Mutating a nanobody against a Chloroflexota nucleotidyltransferase

The target is a predicted nucleotidyltransferase from Chloroflexota: MSSPNDRTLEARLERAKEILAAHGVEFALLFGSFARGTARPWSDLDVAVYISEDVHAHMSALDLGRLAAELEIALGRSVDLLVLNTALERRPALTHRVLAEGRLFFCKDHERFVAFRARAIQRYLDTAFLRAMVQQAFEERLRTGRLAEEPPHEPRE

The starting nanobody, numbered sequentially rather than by an antibody scheme, is: EVQLVESGGGLVQPGGSLTLSCAASGFISGNSHSAWYRQAPGKKRELVAYISIGGKTNYMDSVKGRFTISRDNAKNSVYLQMNSLRAEDTAVYYCAKFDFRDGDGDPIITTYWGQGTLVTVSS

This is the structural model for those sequences.
Amino acid sequence: MSSPNDRTLEARLERAKEILAAHGVEFALLFGSFARGTARPWSDLDVAVYISEDVHAHMSALDLGRLAAELEIALGRSVDLLVLNTALERRPALTHRVLAEGRLFFCKDHERFVAFRARAIQRYLDTAFLRAMVQQAFEERLRTGRLAEEPPHEPRE
Amino acid sequence: EVQLVESGGGLVQPGGSLTLSCAASGFISGNSHSAWYRQAPGKKRELVAYISIGGKTNYMDSVKGRFTISRDNAKNSVYLQMNSLRAEDTAVYYCAKFDFRDGDGDPIITTYWGQGTLVTVSS
């Protein structure tokens, strides 16, 4: 029989830290419902990781999938893995939100975490102008009556 | 809603062969990679074989030359051909897919698992 500590989220997070360290992860956060305190016992875990640049540069899709799979096994529930190395450029608004609202649970080098957070803020600000420009162009089309085209209409679930 | 269902497990004598199949139901992104894992009693689940979207394969050392992973995109299926089976190959075999939501390079990775199929190699 497993000890009671093997079944708790805290014990599982300690095992997850060993996996993270073994894959060259420098820091990791919980985000989403667990970070907001709204998670249920069966909720998926949203885990964000930052991998050292040298290790990340040589990771294949298989290596990333193995990390995600090992975390799921250790944590005993479904995991969505966010790779912050890539997300910084491809999903700057999400990256900023994760760092602002997430719960840091693993960190090898606090200075690197602070430096990354500063980079994420800068990327978010750099892309905010583009987001504002897109919104402004849409509003101008509304104002001038040039919306002969319907806005995208998305399917219901 | 996405489910992976393994089949083809069973009892086989040492030196025998089996073919495992993994059929996906529901929607799975075309940018997913596929793998077979196995878990023997009392051991950690381990990667056995992998096939990338582009068809590149990778195998654990102990199965190289004996096992072959393949896929049939028209049937949304992945296979593991196991030859020259040994007692140490006895395990529950799991199909896994790694889904990169908006394609390779998307930072979000979701893993899907099947329920497992038992392979027993004994005389």
């Amino acid at each position: 029989m497993s000890s009671p500590n093997d079944r708790t989220l805290e014990a599982r997070l300690e095992r997850a830290k060993e996996i993270l360290a073994a894959h060259g992860v420098e820091f990791a956060l919980l985000f989403g419902s667990f970070a907001r305190g709204t998670a249920r016992p069966w909720s998926d875990l949203d885990v964000a990781v930052y991998i050292s640049e040298d290790v990340h540069a040589h990771m294949s899709a298989l290596d990333l999938g193995r990390l995600a799979a090992e975390l799921e096994i250790a944590l005993g529930r479904s995991v969505d893995l966010l790779v912050l190395n890539t997300a910084l450029e491809r999903r700057p608004a999400l990256t900023h939100r994760v760092l602002a609202e997430g719960r840091l649970f693993f960190c090898k080098d606090h200075e690197r975490f602070v430096a990354f957070r500063a980079r994420a803020i800068q990327r978010y600000l750099d892309t905010a102008f583009l987001r504002a420009m897109v919104q402004q162009a849409f509003e101008e089309r509304l104002r001038t009556g040039r919306l002969a085209e319907e806005p995208p209409h998305e399917p219901r679930e | 809603e996405v489910q992976l269902v393994e089949s083809g497990g069973g009892l086989v004598q040492p030196g025998g062969s089996l073919t495992l199949s993994c059929a996906a139901s529901g929607f799975i992104s075309g940018n997913s990679h596929s793998a077979w894992y196995r878990q023997a009693p009392g051991k950690k689940r381990e990667l056995v074989a992998y096939i990338s979207i582009g068809g590149k394969t990778n195998y654990m050392d102990s199965v190289k030359g004996r096992f072959t992973i393949s896929r049939d995109n028209a049937k949304n299926s992945v296979y593991l051909q196991m030859n020259s089976l040994r007692a140490e190959d006895t395990a529950v075999y799991y199909c896994a897919k790694f889904d990169f939501r908006d394609g390779d390079g998307d930072p979000i990775i979701t893993t899907y698992w099947g329920q497992g199929t038992l392979v027993t190699v004994s005389s």

All structures and outcomes here are computed predictions, untested by experiment.

The first step mutates the binder's asparagine 58 to tyrosine in CDR2, where the asparagine rests against target Leu62. Introduced into this binder, the mutation is a large predicted setback for binding. The variant cannot be placed reliably on the target, so its contacts offer no explanation, and the starting design remains the running best.

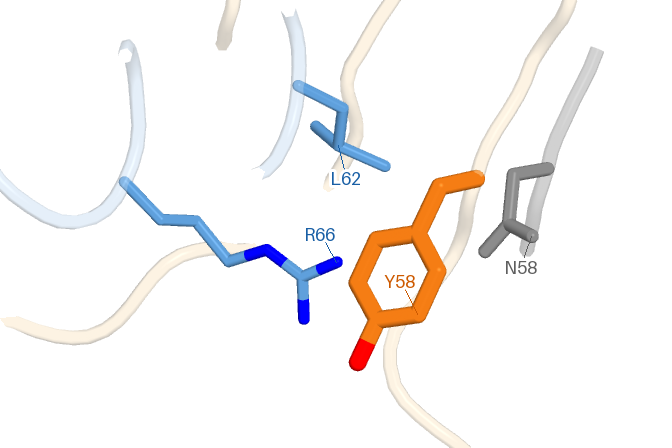
Asparagine 58 to tyrosine, with the old side chain gray, the new one orange, and target Leu62 and Arg66 blue. Throughout, dashed lines are the polar contacts of just the one model drawn; the discussion ignores those that don't recur across predictions.

In CDR3, the next step changes aspartate 102 to serine and isoleucine 108 to leucine. The aspartate forms a salt bridge with target Arg91, while the isoleucine grazes target Leu81, Leu82, Arg91 and Leu94. The pair lowers predicted affinity. Serine has no charge to offer the arginine, a plausible cause, though the leucine may contribute.

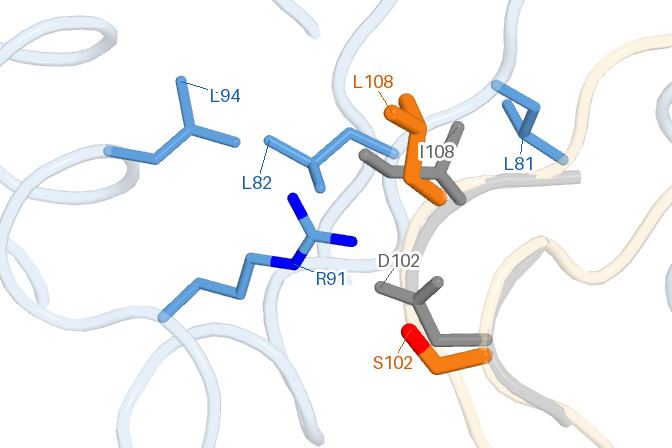
Aspartate 102 to serine and isoleucine 108 to leucine, with target Leu81, Leu82, Arg91 and Leu94.

Phenylalanine 100 to leucine replaces a CDR3 ring lying against target Ala61 and Leu64. The variant shows reduced binding in the prediction. Leucine is also hydrophobic, which suggests that the ring's size or flat shape matters on this helix.

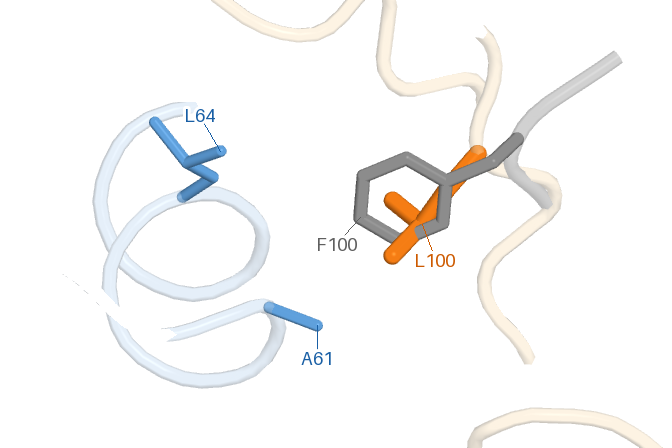
Phenylalanine 100 to leucine, overlaid on the earlier pose with target Ala61 and Leu64.

Glycine 105 to alanine, aspartate 106 to asparagine and threonine 110 to asparagine come together. The glycine backbone hydrogen-bonds to target Arg90, the aspartate pairs with target Arg91, and the threonine hydrogen-bonds to target Asp80. Under these mutations, modelled binding is worse. Any of those polar links could be disturbed.

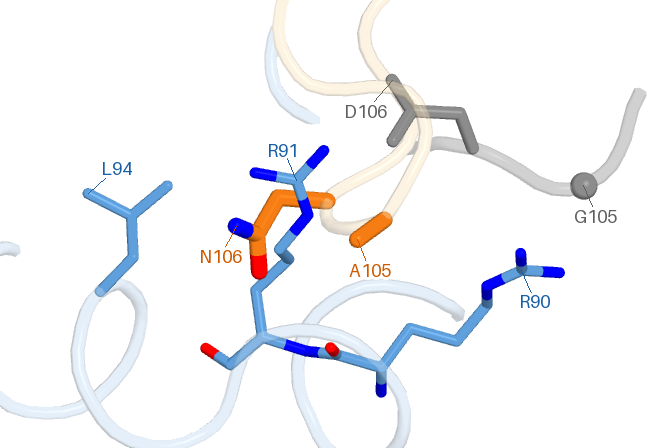
Glycine 105 to alanine and aspartate 106 to asparagine, overlaid on the earlier pose with target Arg90, Arg91 and Leu94.

Next come glycine 105 to valine, at the contact with target Arg90, and proline 107 to isoleucine. The proline nestles among target Leu82, Thr86, Ala87 and Arg90 and shares a backbone hydrogen bond with target Val83. Against the running best, the pair likely loses on predicted binding. The branched side chains may crowd this stretch or alter its shape.

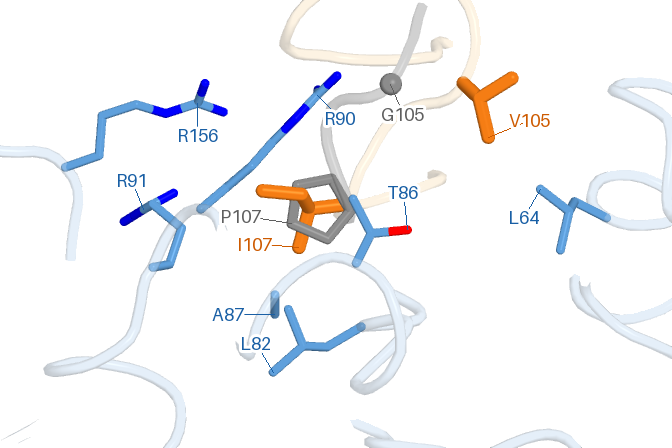
Glycine 105 to valine and proline 107 to isoleucine, with target Leu82, Thr86, Ala87 and Arg90.

Phenylalanine 100 to leucine now joins glycine 105 to proline, altering the ring against target Ala61 and Leu64 and the backbone bonded to target Arg90. Introducing both is expected to lower binding sharply. The loss exceeds that from leucine alone, perhaps because proline restricts a backbone that glycine leaves flexible.

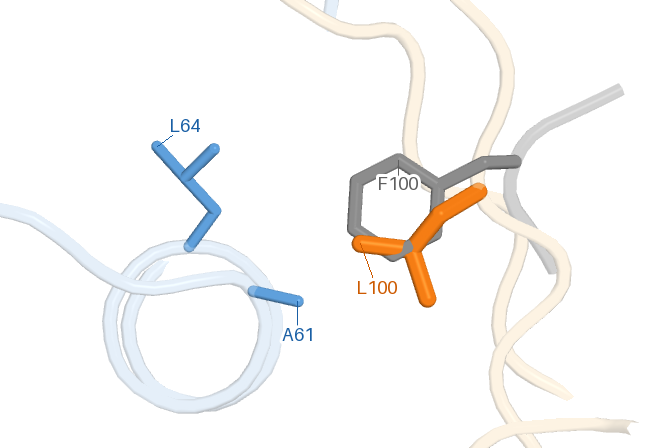
Phenylalanine 100 to leucine, superimposed on the earlier pose beside target Ala61 and Leu64.

The following step combines glycine 105 to leucine, threonine 110 to valine and threonine 111 to serine. The first two positions hydrogen-bond to target Arg90 and Asp80 respectively, and the third skims target Gly65, Ala68, Ala69 and Glu72. In this binder, the combination is a predicted setback. Valine lacks threonine's hydroxyl, one possible cause among several.

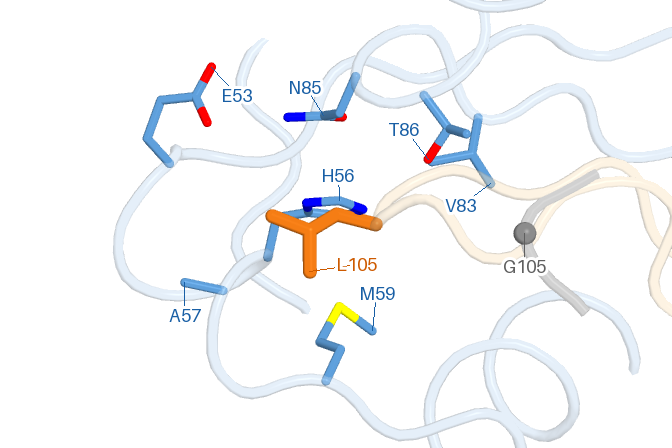
Glycine 105 to leucine, overlaid on the earlier pose with target residues including Val83, Asn85 and Thr86.

Tyrosine 50 to leucine and proline 107 to glycine alter a CDR2 ring touching target Leu62 and the CDR3 ring among target Leu82, Thr86, Ala87 and Arg90. Together they lower computed affinity. Lost packing surface or a floppier loop could be responsible.

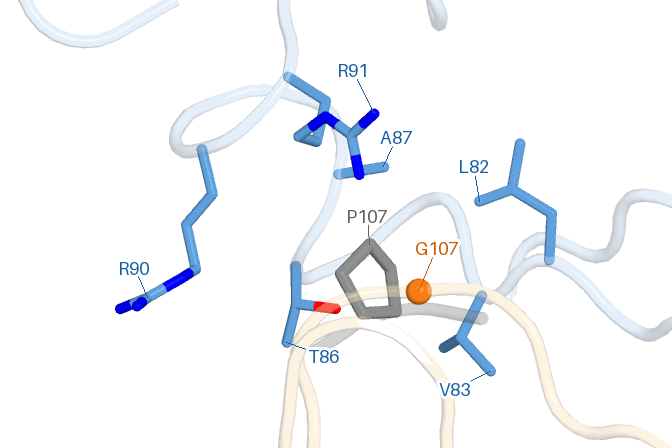
Proline 107 to glycine, with target Leu82, Val83, Thr86, Ala87 and Arg90.

Aspartate 106 to tyrosine puts a neutral aromatic residue where the binder has a salt bridge to target Arg91. The variant shows improved predicted binding and becomes the running best. The tyrosine only brushes target Thr86, and binder Lys44 now lies near the like-charged target Arg15. These contacts do not explain the gain, but this salt bridge appears dispensable.

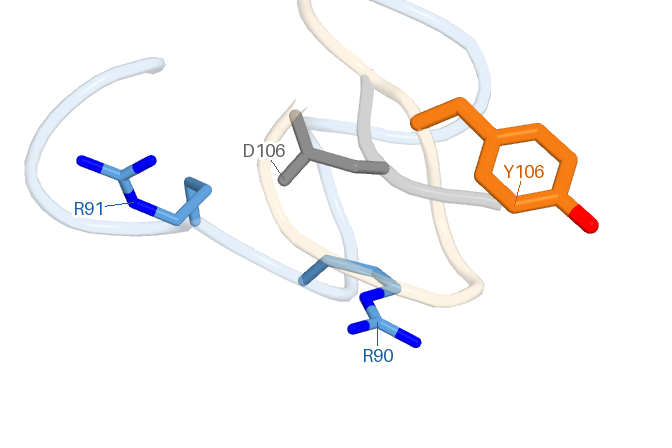
Aspartate 106 to tyrosine, with target Arg90 and Arg91.

On that background come aspartate 102 to leucine and isoleucine 108 to tryptophan. The aspartate still pairs with target Arg91, and the isoleucine lightly contacts target Asp80, Leu81 and Leu82. Under these mutations, modelled binding is far worse. Both replacements of binder Asp102 remove its charge, hinting that its salt bridge matters, but both also accompany a change at position 108.

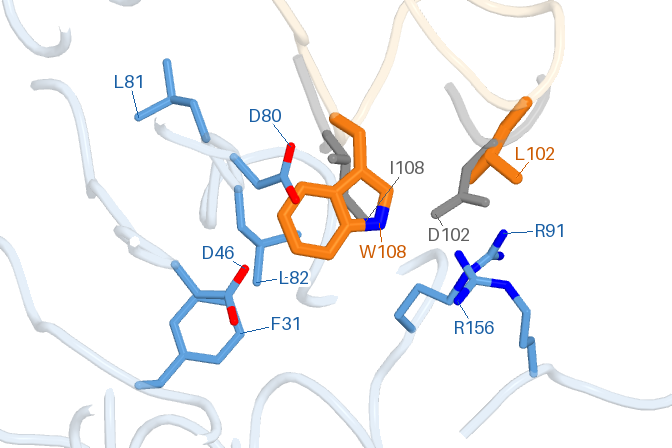
Aspartate 102 to leucine and isoleucine 108 to tryptophan, with target Asp80, Leu81, Leu82 and Arg91.

The next step makes phenylalanine 98 to tyrosine, proline 107 to alanine and isoleucine 109 to valine. The phenylalanine touches target Gly65, the proline target Leu82 and Ala87, and the isoleucine target Ala68 and Leu81. Against the running best, the trio likely wins on predicted binding, and it is carried forward.

Binder Tyr98 stays on target Gly65, Ala107 meets target Thr86 and Ala87, and Val109 rests on target Ala68. The latter two retain backbone hydrogen bonds to the target strand, at Val83 and Leu81 respectively. Binder Tyr106 now settles against target Ala61 and Leu64, which may account for the gain, although no single mutation can be credited.

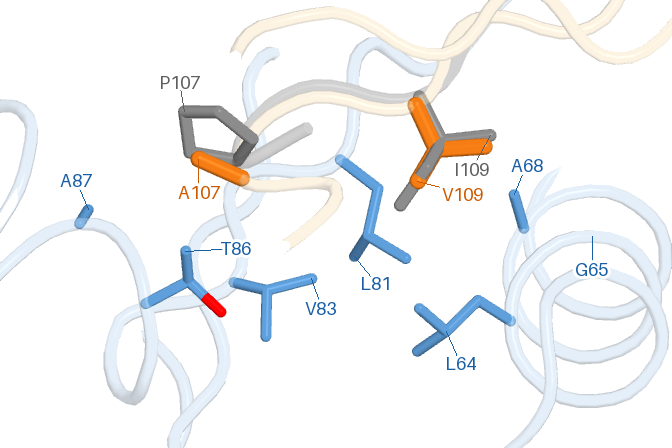
Proline 107 to alanine and isoleucine 109 to valine, with target Ala68, Leu81, Val83, Thr86 and Ala87.

Alanine 107 to phenylalanine, valine 109 to phenylalanine and threonine 111 to lysine follow. The first two positions hold the target strand at Val83 and Leu81, while the threonine grazes the target helix around Ala68 and Ala69. Introducing them is expected to lower binding greatly. Bulky side chains may push the backbones too far apart to hydrogen-bond, though there is no dependable structure to confirm it.

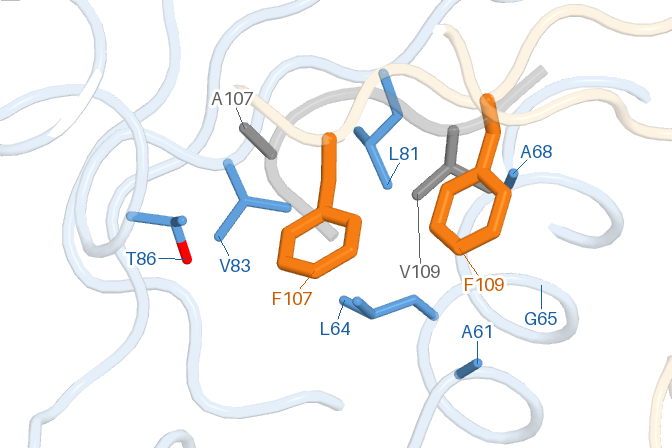
Alanine 107 and valine 109 each to phenylalanine, with target Ala68, Leu81, Val83 and Thr86.

Tyrosine 98 to proline and phenylalanine 100 to leucine replace the rings over target Gly65 and Ala61. Introduced into this binder, they are a major predicted setback. Such small target residues leave a shallow helix surface that flat rings probably cover well, and proline may also distort CDR3.

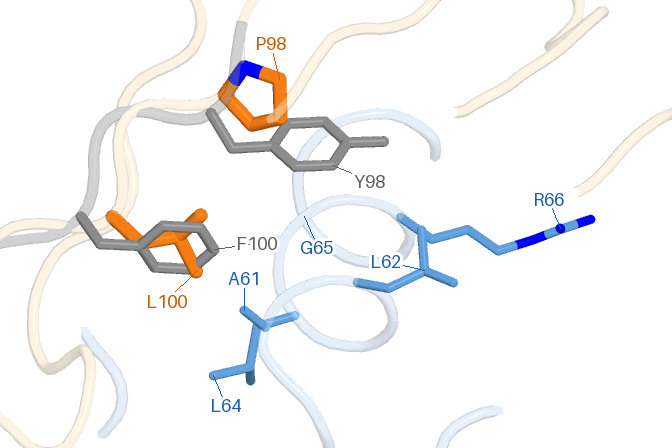
Tyrosine 98 to proline and phenylalanine 100 to leucine, with target Ala61, Leu62, Leu64 and Gly65.

Back in CDR2, lysine 56 to serine accompanies asparagine 58 to tryptophan. The lysine has no lasting target contact, and the asparagine touches target Leu62. The pair raises predicted affinity and joins the running best. The serine also lacks a steady partner, while the tryptophan lies against target Leu62. Its broad ring may bury that leucine better, but its effect is not isolated.

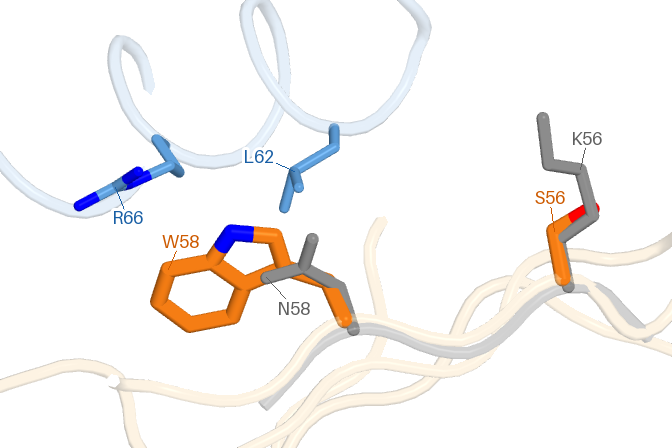
Lysine 56 to serine and asparagine 58 to tryptophan, with target Leu62 and Arg66.

Next are valine 109 to isoleucine, restoring the original residue, and threonine 111 to isoleucine. The valine currently contacts target Ala68 and Leu81, and the threonine skims target Gly65, Ala68, Ala69 and Glu72. The variant shows improved computed binding, and both mutations are kept. Binder Ile109 preserves the valine's contacts, Ile111 presses against target Ala68 and Ala69, and binder Tyr98 also reaches target Leu62. Fuller hydrophobic coverage of the helix is the likely reason.

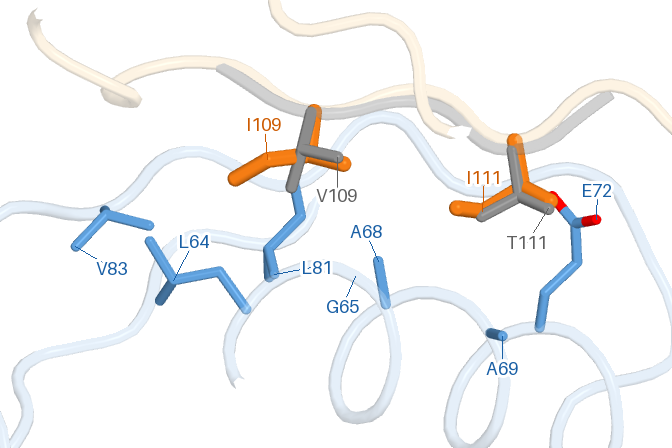
Valine 109 and threonine 111 each to isoleucine, with target Ala68, Ala69, Glu72 and Leu81.

Another step combines tyrosine 98 to phenylalanine, alanine 107 to threonine and isoleucine 109 to threonine. The tyrosine covers target Leu62 and Gly65, the alanine target Thr86 and Ala87, and the isoleucine target Ala68 and Leu81. Under these mutations, predicted binding is much worse. A hydroxyl may be poorly suited to the nonpolar surroundings of position 109, and branching at 107 may add crowding.

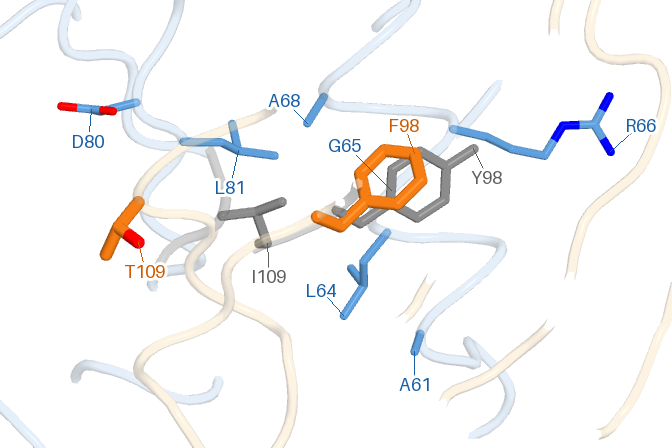
Tyrosine 98 to phenylalanine and isoleucine 109 to threonine, overlaid on the earlier pose with target Gly65, Ala68 and Leu81.

Tryptophan 58 to tyrosine and isoleucine 111 to valine alter the ring now touching target Leu62 and Arg66 and the side chain over target Ala68 and Ala69. Against the running best, the pair likely ties on predicted binding and is not adopted. The tyrosine still meets target Leu62 and the valine both alanines, which apparently suffices. Tyrosine at 58 fares badly in the first step, so its effect seems to depend on the surrounding sequence.

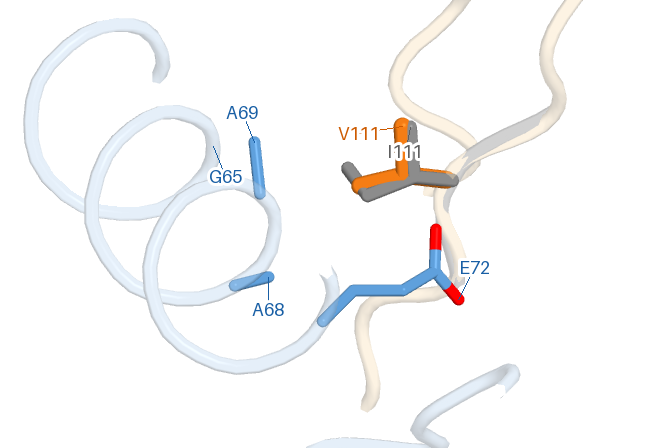
Isoleucine 111 to valine, with target Gly65, Ala68, Ala69 and Glu72.

The overall best design, predicted to bind far better than the start, carries the new residues Ser56, Trp58, Tyr98, Tyr106, Ala107 and Ile111: EVQLVESGGGLVQPGGSLTLSCAASGFISGNSHSAWYRQAPGKKRELVAYISIGGSTWYMDSVKGRFTISRDNAKNSVYLQMNSLRAEDTAVYYCAKYDFRDGDGYAIITIYWGQGTLVTVSS

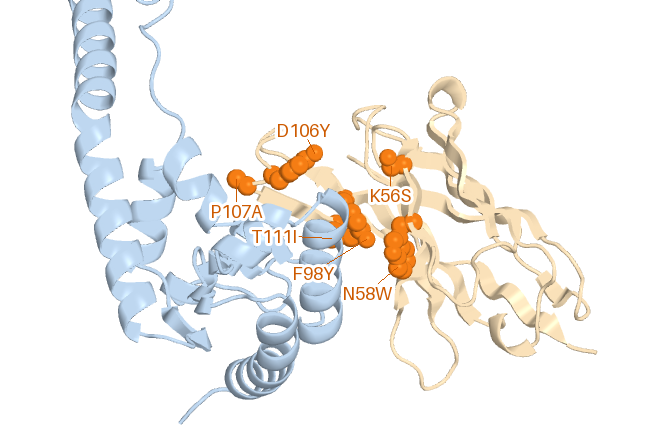
The whole final complex, with the target pale blue, the binder pale orange, and side chains that differ from the start as orange spheres.

For this target, the predictions favor a binder that covers the helical surface from Ala61 to Ile73 with aromatic and aliphatic side chains. That means rings at binder positions 50, 58, 98, 100 and 106, and isoleucine or valine at 109 and 111. The binder's framework residues Tyr37, Arg45, Leu47 and Trp113 extend the coverage, with Trp113 also hydrogen-bonding to target Glu72.

Along the target strand, they favor backbone hydrogen bonds from binder positions 107 and 109 to target Val83 and Leu81, with a compact residue such as alanine at 107. The best design also keeps binder Arg101 and Thr110 on target Asp80, and binder Asp102 on target Arg91. The predictions disfavor leucine at binder position 100. On the less certain evidence of combined mutations, they also argue against bulky rings at 107 to 109, a polar residue at 109, removing the charge at 102, and replacing binder Gly105.